Antibody variants against small ribosomal subunit protein uS10

The target was small ribosomal subunit protein uS10: MSKLNIKVKGFDHSLVEQAAKKIYTVAKSAGAEKVSGPIPLPTKRDEVTILRSVHVNKKSREQFESRTHQRLVVITNPSAETQDKLNRLELPAGVDIQVKVK

The starting antibody Fv, with its heavy and light chains each numbered sequentially, was: VH: QVQLVQSGAEVKKPGASVKVSCKASGYTFTLFFMHWVRQAPGQGLEWMGYISLLSGGTKYAQNFQDRVTMTRDTSISTAYMELSRLRSDDTAVYYCARLGSLGGSSSTRDYWGQGTTVTVSS VL: DIVMSQSPSSLSASVGDRVTITCKSSQSIYDSLLGKNYLAWYQQKPGKSPKLLIYWASSRASGVPDRFSGSGSGTDFTLTISSLQPEDFATYYCQQSLSGITFGQGTKLEIK

Computed backbone of the complex, before any changes:
Amino acid sequence: MSKLNIKVKGFDHSLVEQAAKKIYTVAKSAGAEKVSGPIPLPTKRDEVTILRSVHVNKKSREQFESRTHQRLVVITNPSAETQDKLNRLELPAGVDIQVKVK
Amino acid sequence: QVQLVQSGAEVKKPGASVKVSCKASGYTFTLFFMHWVRQAPGQGLEWMGYISLLSGGTKYAQNFQDRVTMTRDTSISTAYMELSRLRSDDTAVYYCARLGSLGGSSSTRDYWGQGTTVTVSS
Amino acid sequence: DIVMSQSPSSLSASVGDRVTITCKSSQSIYDSLLGKNYLAWYQQKPGKSPKLLIYWASSRASGVPDRFSGSGSGTDFTLTISSLQPEDFATYYCQQSLSGITFGQGTKLEIK
Repeated sequence: MSKLNIKVKGFDHSLVEQAAKKIYTVAKSAGAEKVSGPIPLPTKRDEVTILRSVHVNKKSREQFESRTHQRLVVITNPSAETQDKLNRLELPAGVDIQVKVK
Repeated sequence: QVQLVQSGAEVKKPGASVKVSCKASGYTFTLFFMHWVRQAPGQGLEWMGYISLLSGGTKYAQNFQDRVTMTRDTSISTAYMELSRLRSDDTAVYYCARLGSLGGSSSTRDYWGQGTTVTVSS
Repeated sequence: DIVMSQSPSSLSASVGDRVTITCKSSQSIYDSLLGKNYLAWYQQKPGKSPKLLIYWASSRASGVPDRFSGSGSGTDFTLTISSLQPEDFATYYCQQSLSGITFGQGTKLEIK
């Protein structure tokens, strides 16, 4: 029994949701019997502080934040046909996919 | 980077079998298919089939269905194509190829092995 | 199996010429679920493995010059090279990937 874990990531939450839903729909339409998700995962936040001071006695600081939205789709025991359909799927720019076999 | 390295050239007699290997390196190989394509001297490209490196499921072209077997060993990232009951018209260069990626990413690069020459002569 | 027929089988042209190669499939290769025509064009030079030029009928692969363009839908497809360069003399194949894979028989493009 194997599971295909497809994690969809991006900075635009609506693109991430659309991509994850498309993966789910294509897997179902290709005859996959068990497809779970899209499951929201915690948003990753990255914070960076940059010092802008040019004087020894001055202190200035900017903080930057990026947010990576994440969704998970799980396909149990994917067939070759299901995998073939997923390989053909076009996803919008700005969306990244991480796939693991479990 | 993705690299496909095939086994060396082979000379066979009619009636024999040949098994060509294709070792993948670079990244995440179980998410892909391995395709096998051959090309006889002076001829066009002929698709033989594919194997899912994830499930081991195969699909063979009709002309090869009773003579070809495709397998993989995930522990060494290697795919195999075996063609039995060889004839002189099976003389060709045999390629493995990774065509496309899961999710149809914006990068649609193909990766091809260097080719394996199989010569069948009496 | 879906049969792919290319035309012409060979042609001669000069550097700077515009050339057109056509490809017909025996049945539609449009996938309504995915919204794409699963037609690709490959270039092959002697002794080399094939190189992907065009996928989904009209999308250029990474690194492919914009003088290469693809068009068509359903069963009828065209590869156009708008201004031939010396490196473009090669054999060209169309390929369907809707149901298994089938290649056209090839079009050999030679320098005049």

All structures and binding effects here were computed rather than measured, so experiments might disagree.

Once glycine was introduced in place of heavy Ser52, the predicted interaction weakened. This CDR-H2 serine had hydrogen-bonded to Gln83 on a target helix. Losing its hydroxyl was a plausible cause, although the mutant could not be placed reliably on the target. The starting sequence remained the working design.

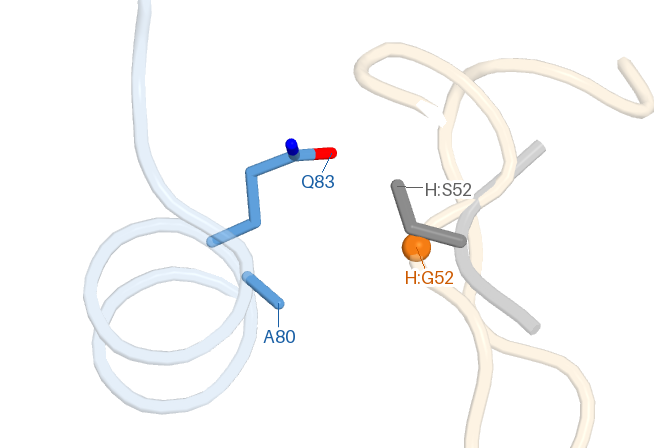
Glycine (orange) in place of heavy Ser52 (gray), with target Ala80 and Gln83 in blue. Throughout, dashed lines are the polar contacts of just the one model drawn; the text follows the consensus of the predictions, so the two can differ.

The mutant with aspartate in place of heavy Gly57, also in CDR-H2, was predicted to enhance affinity and became the working design. The glycine had only grazed target Ala80, and the aspartate found no consistent partner. Elsewhere, light Leu33 gained contact with target Lys85, while heavy Leu102 lost its hold on target Asn87. These changes did not clearly explain the gain.

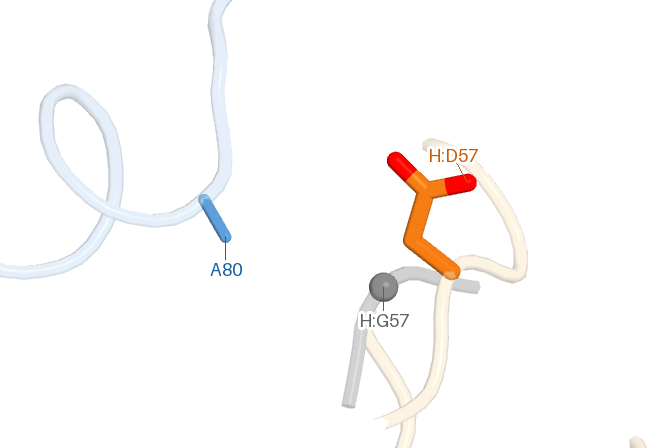
Aspartate in place of heavy Gly57, with target Ala80.

Relative to the working design, tyrosine in place of heavy Phe32 was predicted to bind about the same, and it was not kept. The CDR-H1 phenylalanine had rested against target Leu4, Gln83 and Asn87, whereas tyrosine made no lasting contact. Heavy Leu102 may have compensated by regaining its backbone hydrogen bond to target Asn87 and packing against target Val99.

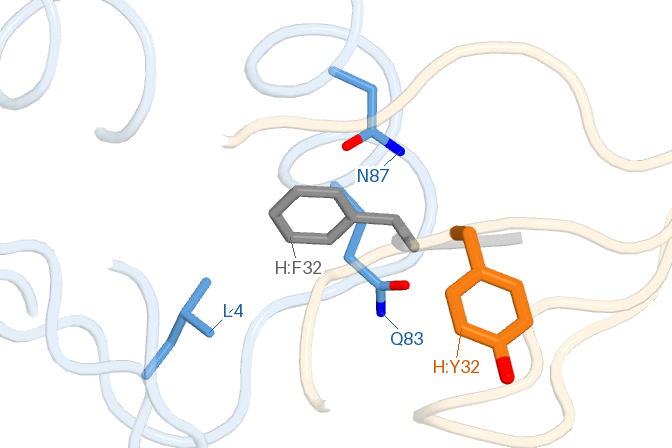
Tyrosine in place of heavy Phe32, with target Leu4, Gln83 and Asn87.

Taken together, asparagine in place of heavy Phe32 and tryptophan in place of light Tyr38 appeared to disfavor predicted binding strongly, and both were dropped. The first removed an aromatic ring from the interface, and the second enlarged a CDR-L1 ring that had lain against target Arg88. No dependable pose emerged, and neither replacement could be blamed alone.

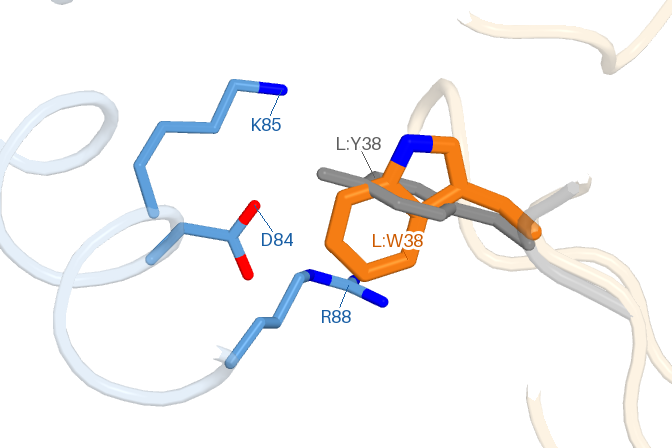
Tryptophan in place of light Tyr38, overlaid on the earlier design's pose, with target Asp84, Lys85 and Arg88.

Once aspartate was put in place of light Tyr38, the modelled interaction stayed about as strong, so the working design kept tyrosine. Aspartate preserved the packing against target Arg88 and added a salt bridge to it. Heavy Leu102 and light Leu34 also gained contacts. The charge pairing may only have offset the cost of losing a ring and drawing a carboxylate out of water.

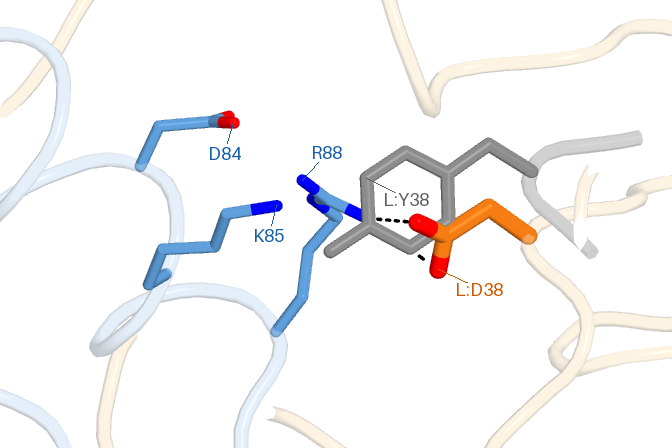
Aspartate in place of light Tyr38, with target Asp84, Lys85 and Arg88.

The mutant with proline in place of heavy Phe33 and tyrosine in place of light Ile101 was computed to be affinity-enhancing, and both replacements were carried forward. In CDR-H1, proline kept the phenylalanine's contacts with target Gln83 and Asp84 but gave up Ala80. In CDR-L3, where isoleucine had lacked a stable partner, tyrosine packed against target Asp84 and hydrogen-bonded to it.

The antibody also shifted. The backbones of heavy Thr30 and Leu31 now bonded to target Gln83, and heavy His35 to target Asp84. Heavy Leu54 moved off target Gln83, and light Asp31 and Leu33 let go of target Lys85. Better hydrogen bonding along the helix may have driven the gain, but the credit belonged to the pair.

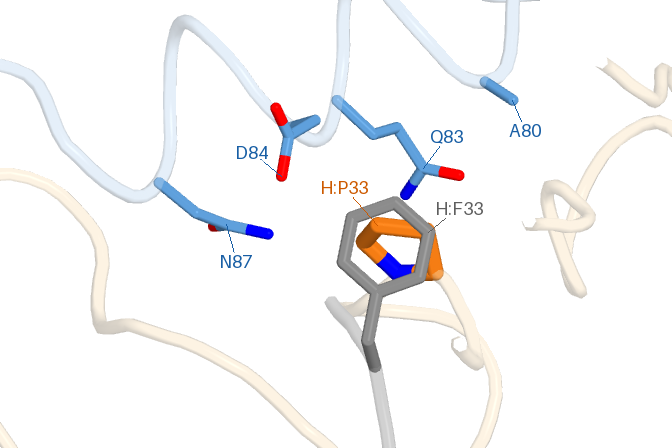
Proline in place of heavy Phe33, with target Ala80, Gln83, Asp84 and Asn87.

Relative to this new working design, glutamine in place of heavy Leu54 was expected to bind far worse and was rejected. The CDR-H2 leucine had nestled among target Ser2, Leu4, Pro78 and Val101. Glutamine kept those neighbors and even added hydrogen bonds to target Gln83 and the Lys3 backbone, though light Leu34 left target Lys22. The new bonds probably could not repay the cost of placing an amide in a largely nonpolar patch.

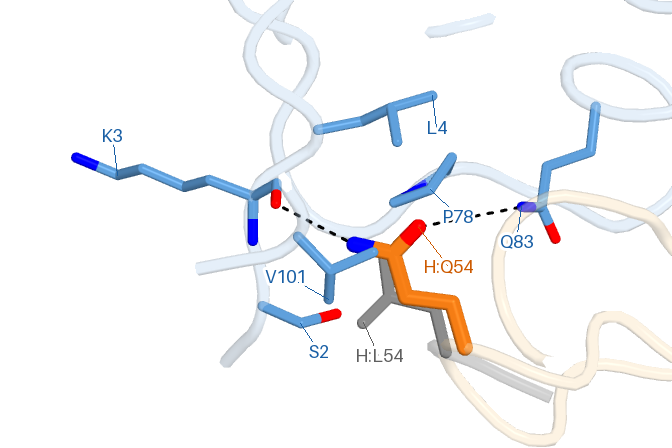
Glutamine in place of heavy Leu54, with target Ser2, Lys3, Leu4, Pro78, Gln83 and Val101.

Taken on its own, glycine in place of heavy Leu54 appeared to disfavor modelled binding sharply, so leucine stayed. Only a glancing contact with target Ser2 survived, and neighboring heavy Ser55 lost touch with target Asn77. Removing the side chain presumably left the nonpolar patch uncovered and may have loosened the loop.

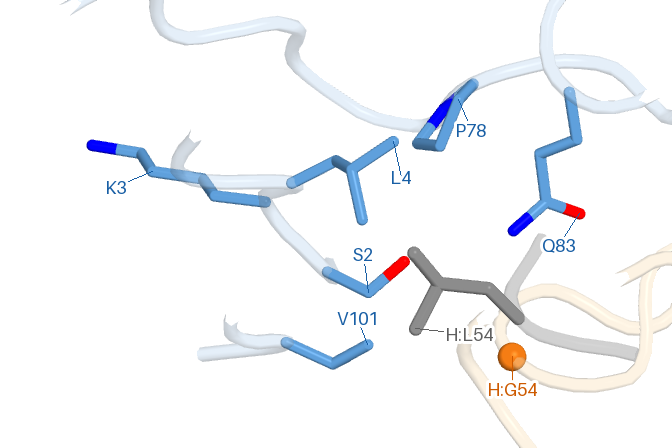
Glycine in place of heavy Leu54, with target Ser2, Leu4, Pro78 and Val101.

Once arginine was introduced in place of heavy Tyr50, the predicted interaction weakened, and the mutant was set aside. The CDR-H2 tyrosine had spanned target Ala80, Glu81 and Asp84, but arginine reached only Ala80 and paired with neither acid. Heavy Pro33 and His35 also lost target Asp84, although light Asp31 regained its salt bridge to target Lys85. The ring's fit seemed to matter more here than an opposite charge.

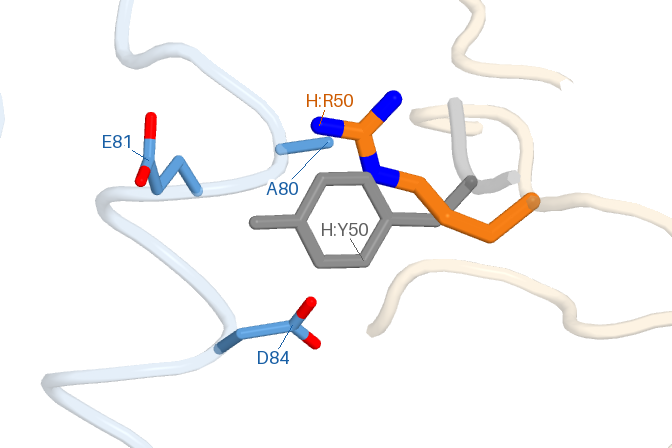
Arginine in place of heavy Tyr50, with target Ala80, Glu81 and Asp84.

The mutant with histidine in place of heavy Leu54 was predicted to reduce affinity greatly and was discarded. Histidine still met target Ser2, Pro78 and Val101 but missed Leu4, and heavy Leu31, Ser52 and Ser55 lost contacts too. Together with glutamine and glycine, this flat, polar ring suggested that the site needed both bulk and nonpolar character.

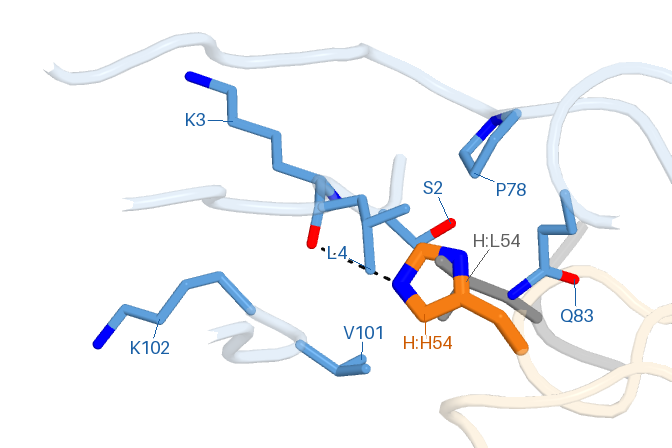
Histidine in place of heavy Leu54, with target Ser2, Leu4, Pro78 and Val101.

Relative to the working design, phenylalanines in place of both heavy Thr30 and heavy Pro33 were predicted to bind worse, and neither was kept. Heavy Phe30 touched target Val101 but lacked threonine's backbone hydrogen bond to target Gln83, while heavy Phe33 added target Ala80 to proline's contacts. The antibody shifted, and heavy Leu31 also lost its bond to target Gln83. Those backbone bonds may have outweighed the new packing, though either replacement could have disturbed them.

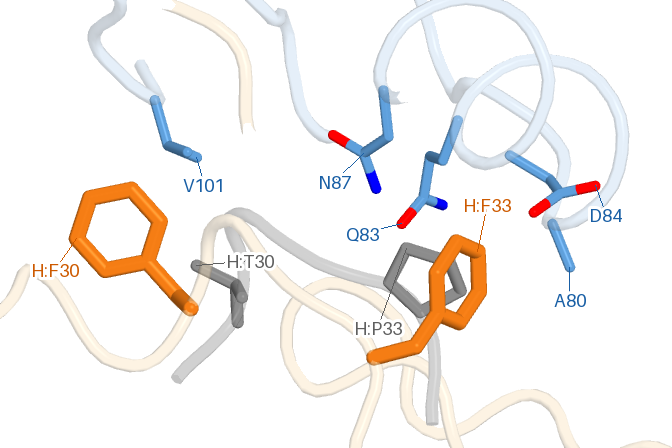
Phenylalanines in place of heavy Thr30 and Pro33, with target Ala80, Gln83, Asp84, Asn87 and Val101.

As a pair, tryptophan in place of heavy Leu31 and glutamine in place of heavy Leu102 appeared to disfavor computed binding and were left out. In CDR-H1, tryptophan traded target Val101 for Leu4 and added hydrogen bonding to target Asn87. In CDR-H3, leucine had lain against target Leu86, Asn87 and Val99, with a backbone bond to Asn87, but glutamine touched only target Arg88. Lost nonpolar packing was one possible cause, though the replacements were not tested separately.

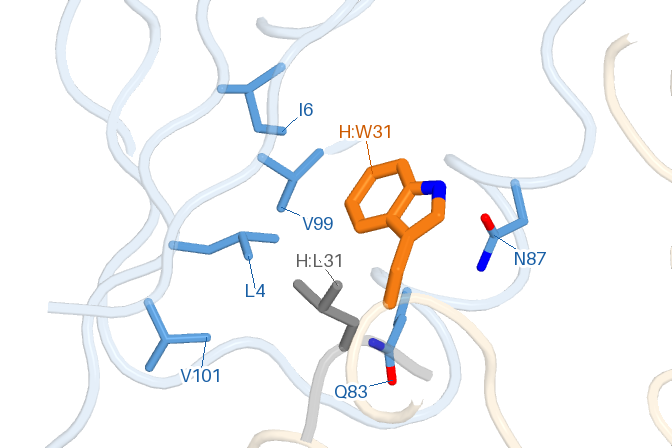
Tryptophan in place of heavy Leu31, with target Leu4, Gln83, Asn87, Val99 and Val101.

Once alanine stood in place of heavy Ser101, the predicted interaction persisted essentially unaltered, and serine was retained. Both residues linked CDR-H3 to target Asn87 through a backbone-to-backbone hydrogen bond, which likely explained why the hydroxyl was dispensable.

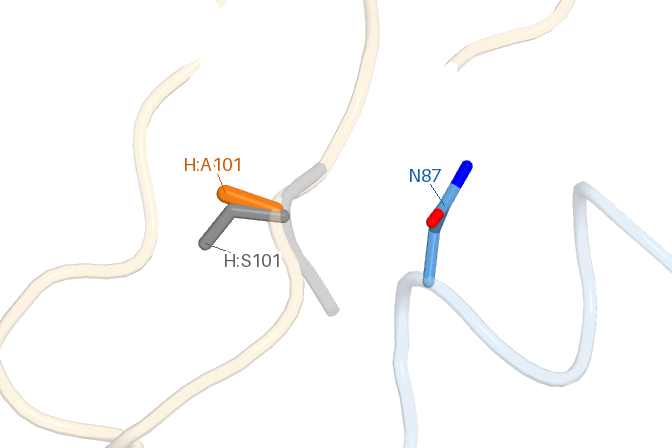
Alanine in place of heavy Ser101, with target Asn87.

The mutant with aspartate in place of light Tyr38, now made alongside heavy Pro33 and light Tyr101, was predicted to enhance affinity and became the working design. Tyrosine had leaned on target Lys85 and Arg88, and aspartate formed salt bridges with both. Light Asp31 also regained target Lys85, although some heavy-chain contacts were lost. Earlier, the same replacement had bridged only to target Arg88 and been neutral, so the shifted pose may have made the charge more useful.

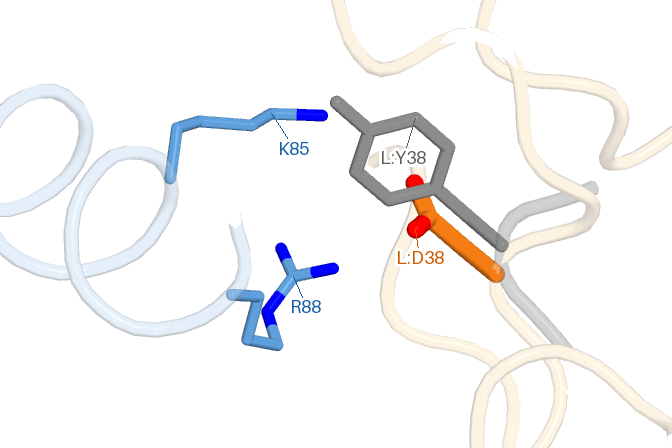
Aspartate in place of light Tyr38, with target Lys85 and Arg88.

Relative to that working design, methionine in place of heavy Gly104 was expected to bind about equally well and was not adopted. The CDR-H3 glycine had just brushed target Leu89, while methionine reached target Leu91 and Ile97. The contacts did not explain why this extra packing brought no benefit.

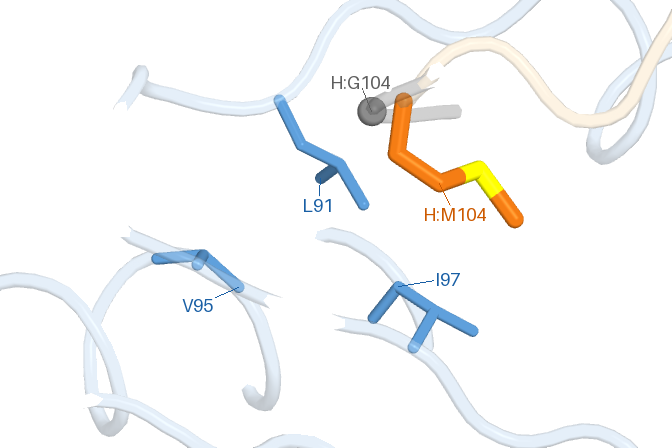
Methionine in place of heavy Gly104, with target Leu91, Val95 and Ile97.

Taken together, tryptophan in place of light Ser97 and glycine in place of light Leu98 appeared to disfavor predicted binding heavily, and both were rejected. The serine had hydrogen-bonded to target Arg88 through its side chain and backbone, whereas tryptophan merely rested against it. Leucine's backbone bond to target Lys85 gave way to a faint touch, and heavy Leu54 and Ser55 lost contacts as well. Added bulk, added flexibility or both may have unsettled CDR-L3.

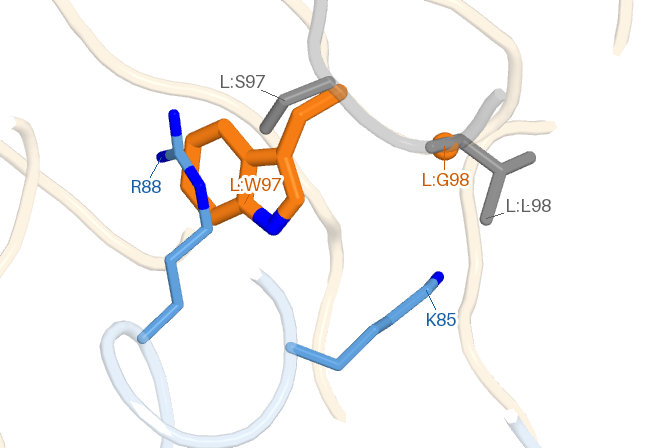
Tryptophan in place of light Ser97 and glycine in place of light Leu98, with target Lys85 and Arg88.

The best design overall carried heavy Pro33, heavy Asp57, light Asp38 and light Tyr101. It was predicted to bind far better than the start, with moderate confidence in its modelled interface.

Its sequence was: VH: QVQLVQSGAEVKKPGASVKVSCKASGYTFTLFPMHWVRQAPGQGLEWMGYISLLSGDTKYAQNFQDRVTMTRDTSISTAYMELSRLRSDDTAVYYCARLGSLGGSSSTRDYWGQGTTVTVSS VL: DIVMSQSPSSLSASVGDRVTITCKSSQSIYDSLLGKNDLAWYQQKPGKSPKLLIYWASSRASGVPDRFSGSGSGTDFTLTISSLQPEDFATYYCQQSLSGYTFGQGTKLEIK

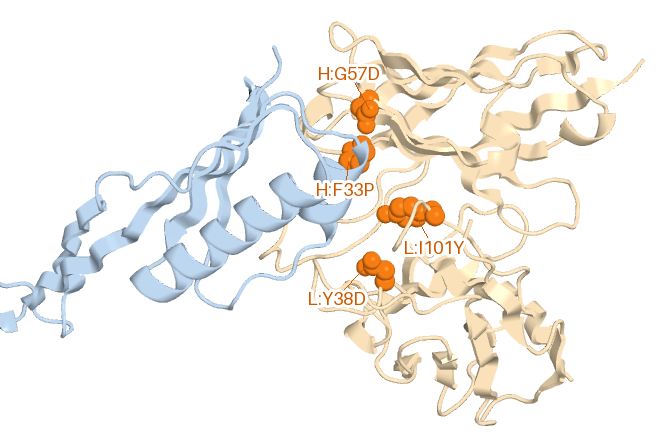
The whole final complex, with the target in pale blue, the antibody in pale orange and side chains that differ from the start as orange spheres.

The predictions favored a binder that met the target helix from Ala80 to Arg88 with well-placed polar groups. Heavy Ser52 and the backbones of heavy Thr30 and Leu31 bonded to target Gln83. Around target Asp84, the preferred residues were an aromatic heavy Tyr50 and the pairing of compact heavy Pro33 with hydrogen-bonding light Tyr101. Target Lys85 and Arg88 suited an acidic light Asp38, supported by light Asp31 and hydrogen bonds from light Ser97 and Leu98, while light Lys36 paired with target Glu90. Heavy Asp57 was also favored, and in the final model it reached target Ser79 and the Ala80 backbone.

Beside the helix, the clearest predicted preference was for a nonpolar leucine at heavy position 54, covering target Leu4, Pro78 and Val101. The predictions argued against polar residues or glycine there, glycine at heavy position 52 and arginine at heavy position 50. They also disfavored the paired replacements that put larger rings at heavy positions 30 and 31 or light positions 38 and 97, although those rings were never tested alone.